Mutating a minibinder against a BolA-like protein

The target is a eukaryotic BolA-like protein: MGVVEAAVRAKLTAAFAPEHLEVINESSNHCVPKGSETHFKVVVVSHQFAGLPPLERHRQVNAVLADELEGSAGPPVHALSIVAKTPEQWAKSNAVSPSPPCMGRTATVNR

The starting binder has 93 residues: DDEYFNEMVDFLSKQPKDRQMQNLIQLASVMVEDLKSDREWRRFRRLINRVARRLLKSYSRRDRRRIKRRMRREMRRLRRQFRRQMRELRRQQ

Co-folded model of the target and the binder:
């Protein structure tokens, strides 16, 4: 795990307390040196996105990662792809494929 | 609607060009999950296409053609996702 990837993961965890988090270095899909940390995709699943339009969710993620996008402490992340969902939306996306046969793993935080 | 269109264009146009279309598609993928009717699908499709057209104005003619083809493919995928969601909704009723 690279330094930038670790920082991104830590900041998203602290900011959104996500029930599911993926931080994916996609740099190898672009014309950049091997080992680069310049292109990321993040999947952030958090109750904090409830009631927020998708655009606002993206704005919040960009704000949390402002240092990495600007390169304040190191090489800048050139490109960030964001999937920002509520746990309810995430569960609906996975309802057919990964469900355990006898147990619901997902509890919405609705209560 | 014109306000949300303007907000999307403003947000996306400030991003690097190689990310704008990908971010539009990602936004669209989340938005489609909340659509509950054919009318909402048509408004959504119009909005996304309108935003894409505005963003593409800054691209070369060659790049616009390539990106338009990708966009058509992605919109077909989102339509299939929407249709599945509508079938699931009807099945639950």
């Amino acid at each position: 795990m690279g330094v930038v990837e670790a920082a991104v993961r830590a900041k998203l965890t602290a900011a959104f307390a996500p029930e599911h988090l993926e931080v994916i270095n996609e740099s190898s899909n672009h014309c950049v040196p091997k080992g680069s940390e310049t292109h990321f995709k993040v999947v952030v699943v958090s109750h904090q996105f409830a009631g927020l339009p998708p655009l606002e969710r993206h704005r919040q993620v960009n704000a949390v990662l402002a240092d990495e996008l600007e390169g304040s402490a190191g090489p800048p992340v050139h490109a960030l792809s964001i999937v920002a969902k509520t746990p309810e939306q995430w569960a609906k996306s996975n309802a057919v494929s990964p469900s355990p046969p006898c147990m619901g793993r997902t509890a919405t935080v609705n209560r | 609607d014109d306000e949300y269109f303007n907000e999307m264009v403003d947000f996306l146009s400030k991003q690097p060009k190689d990310r704008q279309m990908q971010n539009l598609i990602q936004l669209a993928s989340v938005m489609v999950e909340d659509l509950k009717s054919d009318r909402e699908w048509r408004r959504f499709r119009r909005l996304i296409n309108r935003v894409a057209r505005r963003l593409l104005k800054s691209y070369s003619r060659r790049d616009r053609r390539r990106i338009k083809r990708r966009m058509r493919r992605e919109m077909r995928r989102l339509r299939r996702q929407f249709r599945r969601q509508m079938r699931e909704l009807r099945r639950q009723q």

The site includes a target helix bearing Pro54, Leu55, His58, Arg59 and Asn62, a strand from Ala79 to Lys85, and a loop around Pro100. All structures and outcomes here come from calculation, not measurement. Mutations are always in the binder, and each design is made from and compared with the best design so far.

Q: Binder Glu7, in helix 1, only grazes target Leu55 and Arg59. What does Glu7 to Trp do?

A: The predicted effect is negative, and the binder cannot be placed reliably. The bulky ring may be hard to accommodate at this edge of the site.

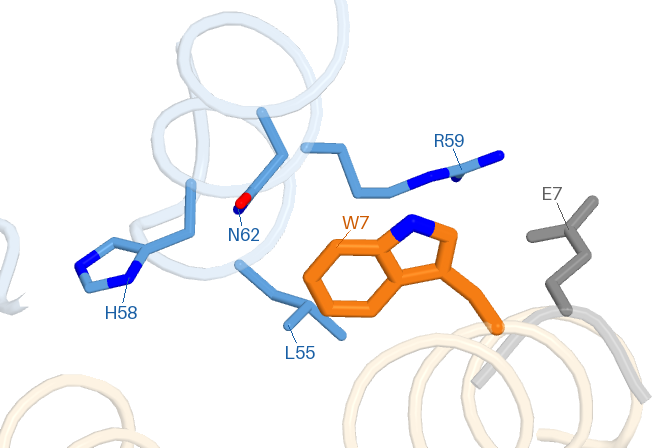
Glu7 to Trp, with the old side chain gray, the new one orange, and target Leu55, His58, Arg59 and Asn62 blue. Each close-up shows one of several predicted models, with close polar atoms joined by dashes; only those that persist from model to model count as bonds in the text.

Q: In helix 2, Gln22 hydrogen-bonds to target Ser81, and Met31 rests on target Pro54. How do Gln22 to Ile and Met31 to Ile fare together?

A: They are predicted to be harmless but bring no gain, so neither is kept. The binder shifts, with Ile22 meeting target Pro100 and Ile31 staying on Pro54, while Glu33 loses its hydrogen bond to target Ser93. New packing may offset the lost polar contacts.

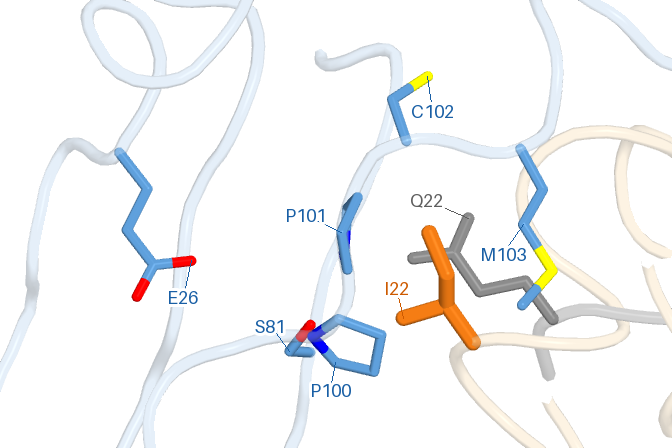
Gln22 to Ile, with target Ser81 and Pro100.

Q: Phe11, in helix 1, lies against target Leu55, His58, Arg59 and Asn62. Glu33, in helix 2, forms a salt bridge with target Lys85 and a hydrogen bond with Ser93. What follows from Phe11 to Gln with Glu33 to Asn?

A: The pair is computed to be unfavorable, with no dependable binding geometry. Removing either the aromatic ring or the charge could be responsible.

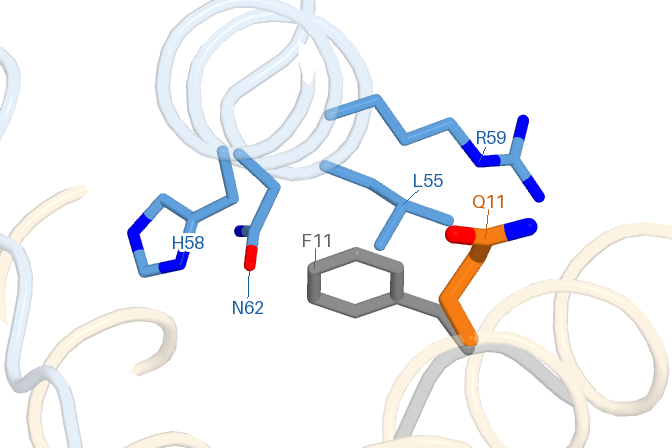
Phe11 to Gln, overlaid on the earlier pose, with target Leu55, His58, Arg59 and Asn62.

Q: Asp34, in helix 2, brushes target Gln89. What about Asp34 to Gln?

A: The predicted effect is neutral, and the starting design stays. Gln34 skims target Pro54, Arg57 and Gln89, while Glu33 loses its bond to target Ser93. The position seems too peripheral for this exchange to matter.

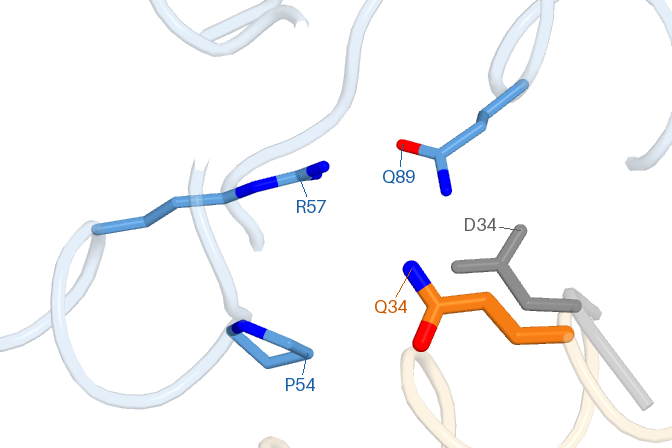
Asp34 to Gln, with target Pro54, Arg57 and Gln89.

Q: Met8, in helix 1, sits on target Leu55. In helix 2, Asn23 lightly touches target His58 and Leu80, and Gln26 grazes target His58, Ile82 and Val83. What comes of Met8 to Gln, Asn23 to Asp and Gln26 to Met?

A: The calculation disfavors the combination and leaves its placement uncertain. Poorer hydrophobic cover for Leu55, or a negative charge near the strand's carbonyls, might contribute, but the effects cannot be separated.

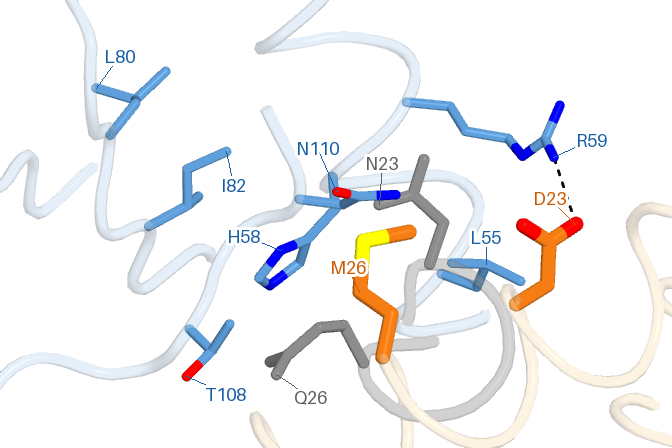
Gln26 to Met and Asn23 to Asp, with target His58, Leu80 and Ile82.

Q: Lys17, in a binder loop, has no lasting target contact, and Asn23 is just within reach of target His58 and Leu80. How do Lys17 to Gln and Asn23 to Val fare?

A: They are computed to make little difference and are not kept. Gln17 remains unengaged and Val23 only brushes His58, so there was probably little to lose at either position in this design.

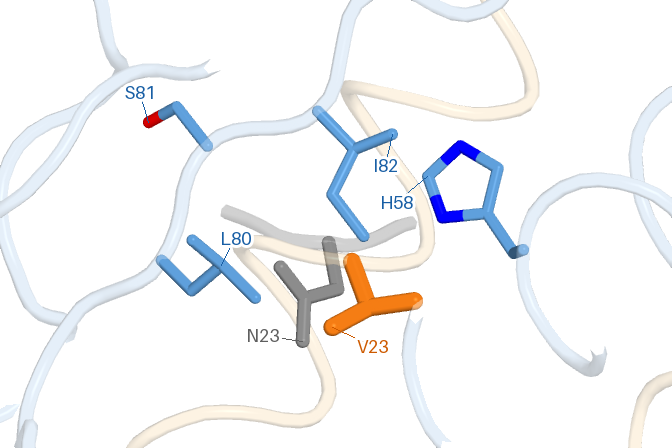
Asn23 to Val, with target His58, Leu80, Ser81 and Ile82.

Q: Gln26 makes only glancing contact with target His58, Ile82 and Val83. What does Gln26 to Asn, a shortening by one methylene, do?

A: The predicted effect is strongly positive, and this becomes the best design so far. Asn26 hydrogen-bonds to target Ser81 and the Ile82 backbone, and fits against Ile82 and Val83. Binder Gln22 gives up its bond to Ser81, but Asn23 gains one to the Ile82 backbone. An exposed strand edge offers backbone groups that an amide can pair with, and the shorter side chain appears to hold its amide at a suitable distance.

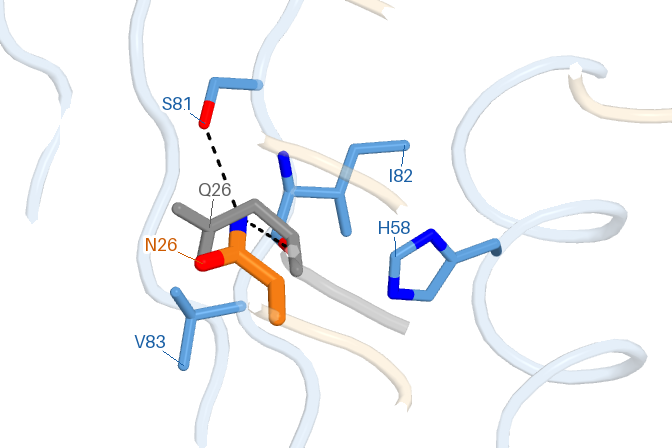
Gln26 to Asn, with target His58, Ser81, Ile82 and Val83.

Q: Tyr4, in helix 1, touches target Leu55, Asn26 bonds to the target strand, and Val30, in helix 2, contacts target Pro54 and Lys85. What happens with Tyr4 to Val, Asn26 to Met and Val30 to Ser?

A: The set is predicted to be harmful. The binder shifts, Val4 loses steady contact, and Ser30 stays on Pro54 while bonding to target His58. Met26 lies on target Ser81 and Ile82 without hydrogen bonds, and Asn23 loses its bonds to the backbone of target Leu80 and Ile82. Weaker pairing with the strand is a plausible cause, though the other mutations may contribute.

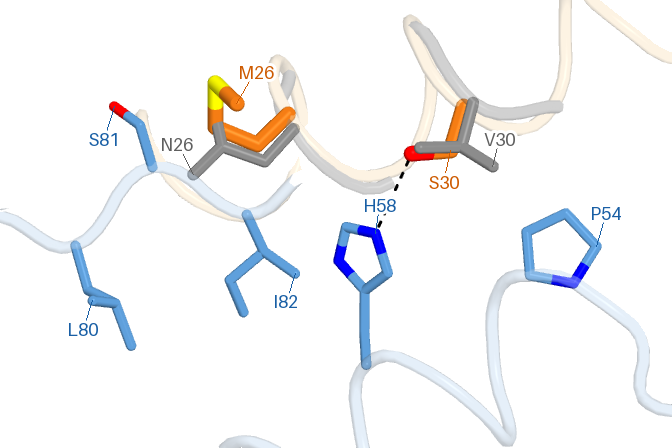
Asn26 to Met and Val30 to Ser, with the old binder overlaid on the new pose, near target Pro54, His58, Ser81 and Ile82.

Q: Val30 nestles against target Pro54 and Lys85. What is the effect of Val30 to Trp?

A: It is computed to be highly unfavorable, and no trustworthy pose emerges. A space that suits valine is probably too tight for an indole ring.

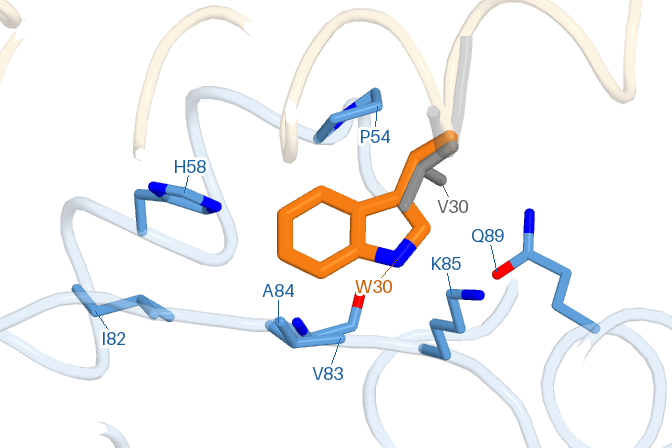
Val30 to Trp, overlaid on the earlier pose, with target Pro54, Val83 and Lys85.

Q: Glu7 skims target Leu55 and Arg59, while Asn26 bonds to target Ser81 and Ile82. What do Glu7 to Asp and Asn26 to His do?

A: The calculation strongly disfavors them. Asp7 gains a salt bridge with Arg59 and binder Gln22 regains its bond to Ser81, but His26 merely rests against Ser81. The ring likely cannot reproduce the amide's geometry, although this design does not isolate that mutation.

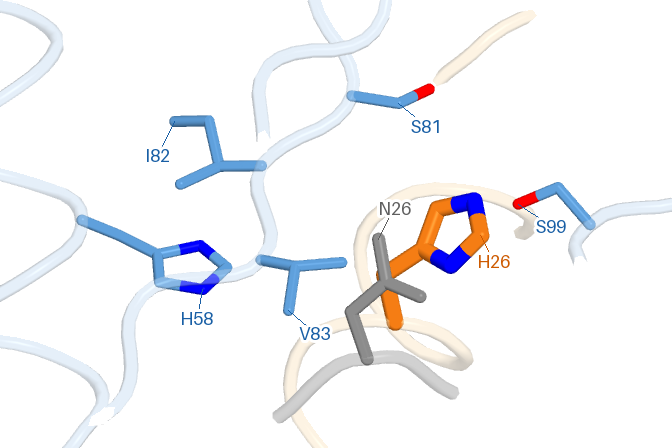
Asn26 to His, with target Ser81, Ile82 and Val83.

Q: Asn26 engages target Ser81, Ile82 and Val83. How does Asn26 to Met fare alone?

A: The predicted effect is negative. Met26 only grazes target Lys41, Ile82 and Val83, and binder Asn23 loses its bond to the Ile82 backbone. This suggests that a flexible hydrophobic chain cannot replace well-placed hydrogen bonds here.

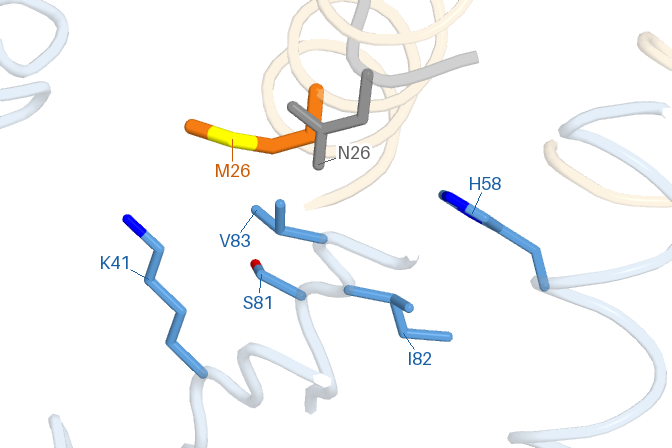
Asn26 to Met, with target Lys41, Ser81, Ile82 and Val83.

Q: Leu27, in helix 2, covers target Pro54, Leu55 and His58. What about Leu27 to Ser?

A: This mutation is predicted to be harmful. Ser27 hardly reaches those residues, and Phe11 loses contact with target Asn62. A small polar side chain probably leaves this largely nonpolar patch poorly covered.

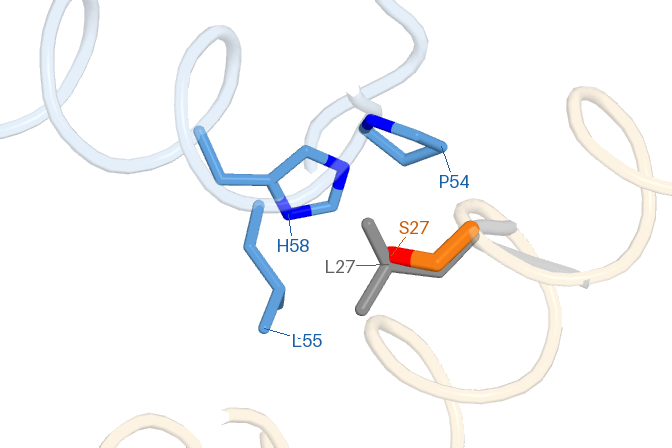
Leu27 to Ser, with target Pro54, Leu55 and His58.

Q: Phe11 lies along the target helix, and Asn23 now contacts target His58 and bonds to the Leu80 and Ile82 backbone. What results from Phe11 to Gln with Asn23 to Val?

A: The predicted effect is strongly negative, with no reliable placement. Valine was tolerated earlier, but Asn23 has since acquired hydrogen bonds that valine's side chain cannot make. Losing these along with the aromatic ring may loosen the hold on both strand and helix.

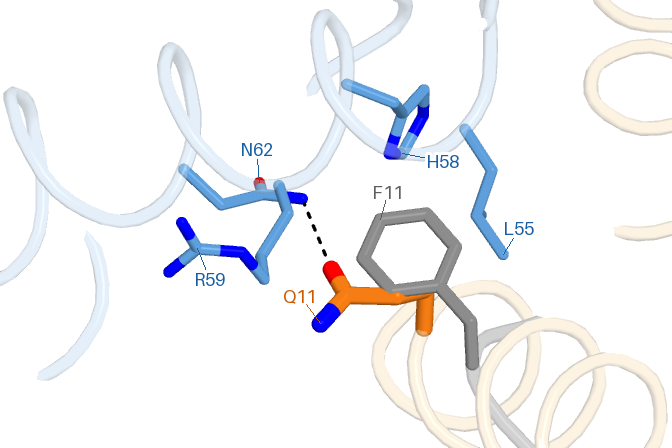
Phe11 to Gln, with target Leu55, His58, Arg59 and Asn62.

Q: Phe11 meets target Leu55, His58, Arg59 and Asn62. What does Phe11 to Trp do?

A: It is heavily disfavored by the calculation, which finds no convincing pose. Tryptophan is still aromatic, so its size or shape is the likely problem.

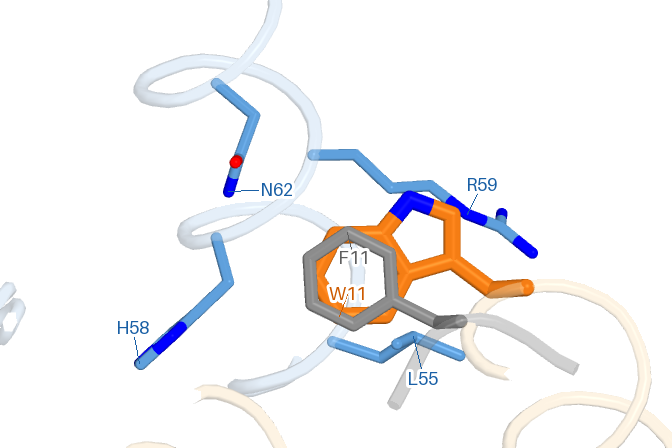
Phe11 to Trp, with target Leu55, His58, Arg59 and Asn62.

Q: Glu7 brushes target Leu55 and Arg59, Phe11 sits on the same target helix, and Arg70, in binder helix 4, has no stable target contact. How do Glu7 to Gln, Phe11 to Tyr and Arg70 to Trp fare?

A: The combination is computed to be favorable and joins Asn26 in the best design so far. Gln7 remains peripheral. Tyr11 stays against Leu55 and His58 and hydrogen-bonds to target His58 and Asn62. Trp70 bonds to the backbone of target Pro98 and lies on Ser99, Pro100 and Pro101.

Elsewhere, binder Lys17 and Tyr59 reach target Met103, and Arg19 bonds to the backbone of target Phe40. Binder Tyr4 and Met31 lose their packing, and Glu33 its salt bridge. Tyrosine's hydroxyl suits its polar neighbors, and aromatic rings stack well on proline, so either new ring could explain the gain.

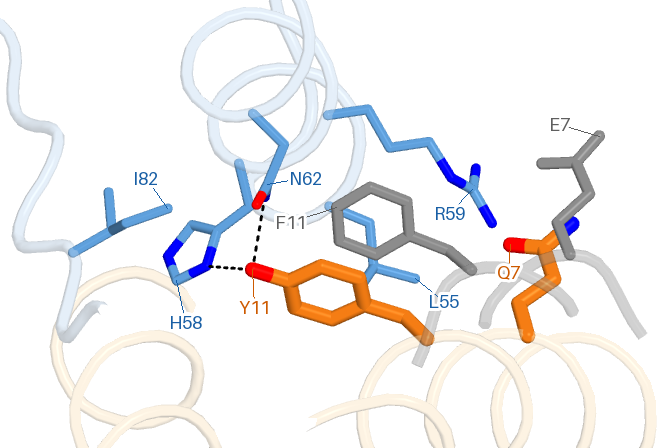
Phe11 to Tyr and Glu7 to Gln, with target Leu55, His58, Arg59 and Asn62.

Q: Tyr11 bonds to target His58 and Asn62. Arg19, in a binder loop, forms a salt bridge with target Glu26, bonds to the Phe40 backbone and lies along Ala79 through Ser81. Glu74, in helix 4, bonds to target Ser97. What comes of Tyr11 to Leu, Arg19 to Glu and Glu74 to His?

A: Together they are predicted to be harmless, without improving anything overall, and are not kept. Leu11 retains only target Leu55, Glu19 only target Ala79, and His74 no steady contact. Binder Lys17, Asp18 and Asn23 also lose contacts. Renewed packing of Tyr4 and Met8 on target Leu55, and of Met31 on target Pro54, may compensate, but the contacts do not fully explain the result.

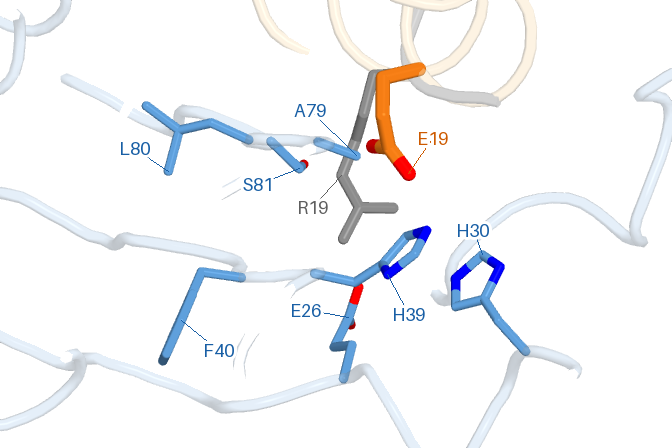
Arg19 to Glu, with target Glu26, Phe40, Ala79, Leu80 and Ser81.

Q: Glu33 now rests on target Gln89, and Trp70 lies along target Pro98 through Pro101. What do Glu33 to Leu and Trp70 to Tyr do?

A: The pair is predicted to be helpful and is kept. Leu33 contacts target Gln89 and Lys92, while Tyr70 preserves the bond to the Pro98 backbone and the contact with Pro100. Binder Gln22 gains a bond to the backbone of target Ser99, though Lys17 leaves target Met103 and Arg66 leaves target Pro101. Leucine may suit the aliphatic stems of Gln89 and Lys92, and the smaller ring may let the target loop settle, but neither mutation is tested alone.

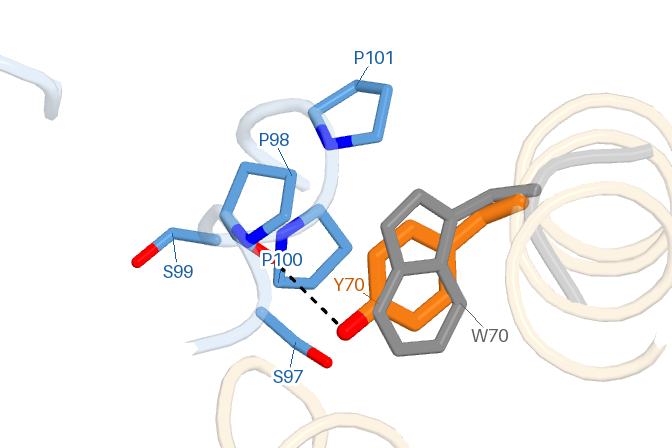
Trp70 to Tyr, with target Ser97 through Pro101.

That design is the best overall, and the calculation favors it far above the start. Its net mutations are Glu7 to Gln, Phe11 to Tyr, Gln26 to Asn, Glu33 to Leu and Arg70 to Tyr, and its interface is modelled with confidence.

Its sequence is: DDEYFNQMVDYLSKQPKDRQMQNLINLASVMVLDLKSDREWRRFRRLINRVARRLLKSYSRRDRRRIKRYMRREMRRLRRQFRRQMRELRRQQ

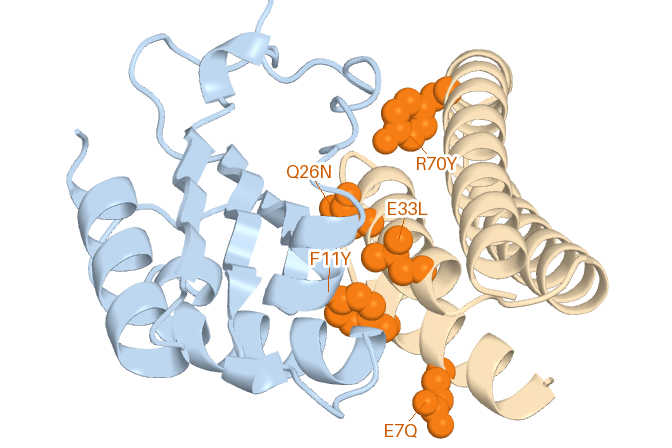
The final complex, with the target pale blue, the binder pale orange, and side chains that differ from the start as orange spheres.

The predictions favor a binder that engages the target's strand, helix and proline-rich loop together. The clearest preference is a short amide at binder position 26, bonding to the strand alongside Asn23. Against the target helix, they favor hydrophobic Leu27, compact Val30, and Tyr or Phe at position 11, where Leu is tolerated in one combination. With support only from combined mutations, they also favor an aromatic ring at 70 against the loop and Leu at 33. They argue against Trp at 7, 11 or 30, longer side chains at 26, Ser at 27 and, less certainly, Gln at 11.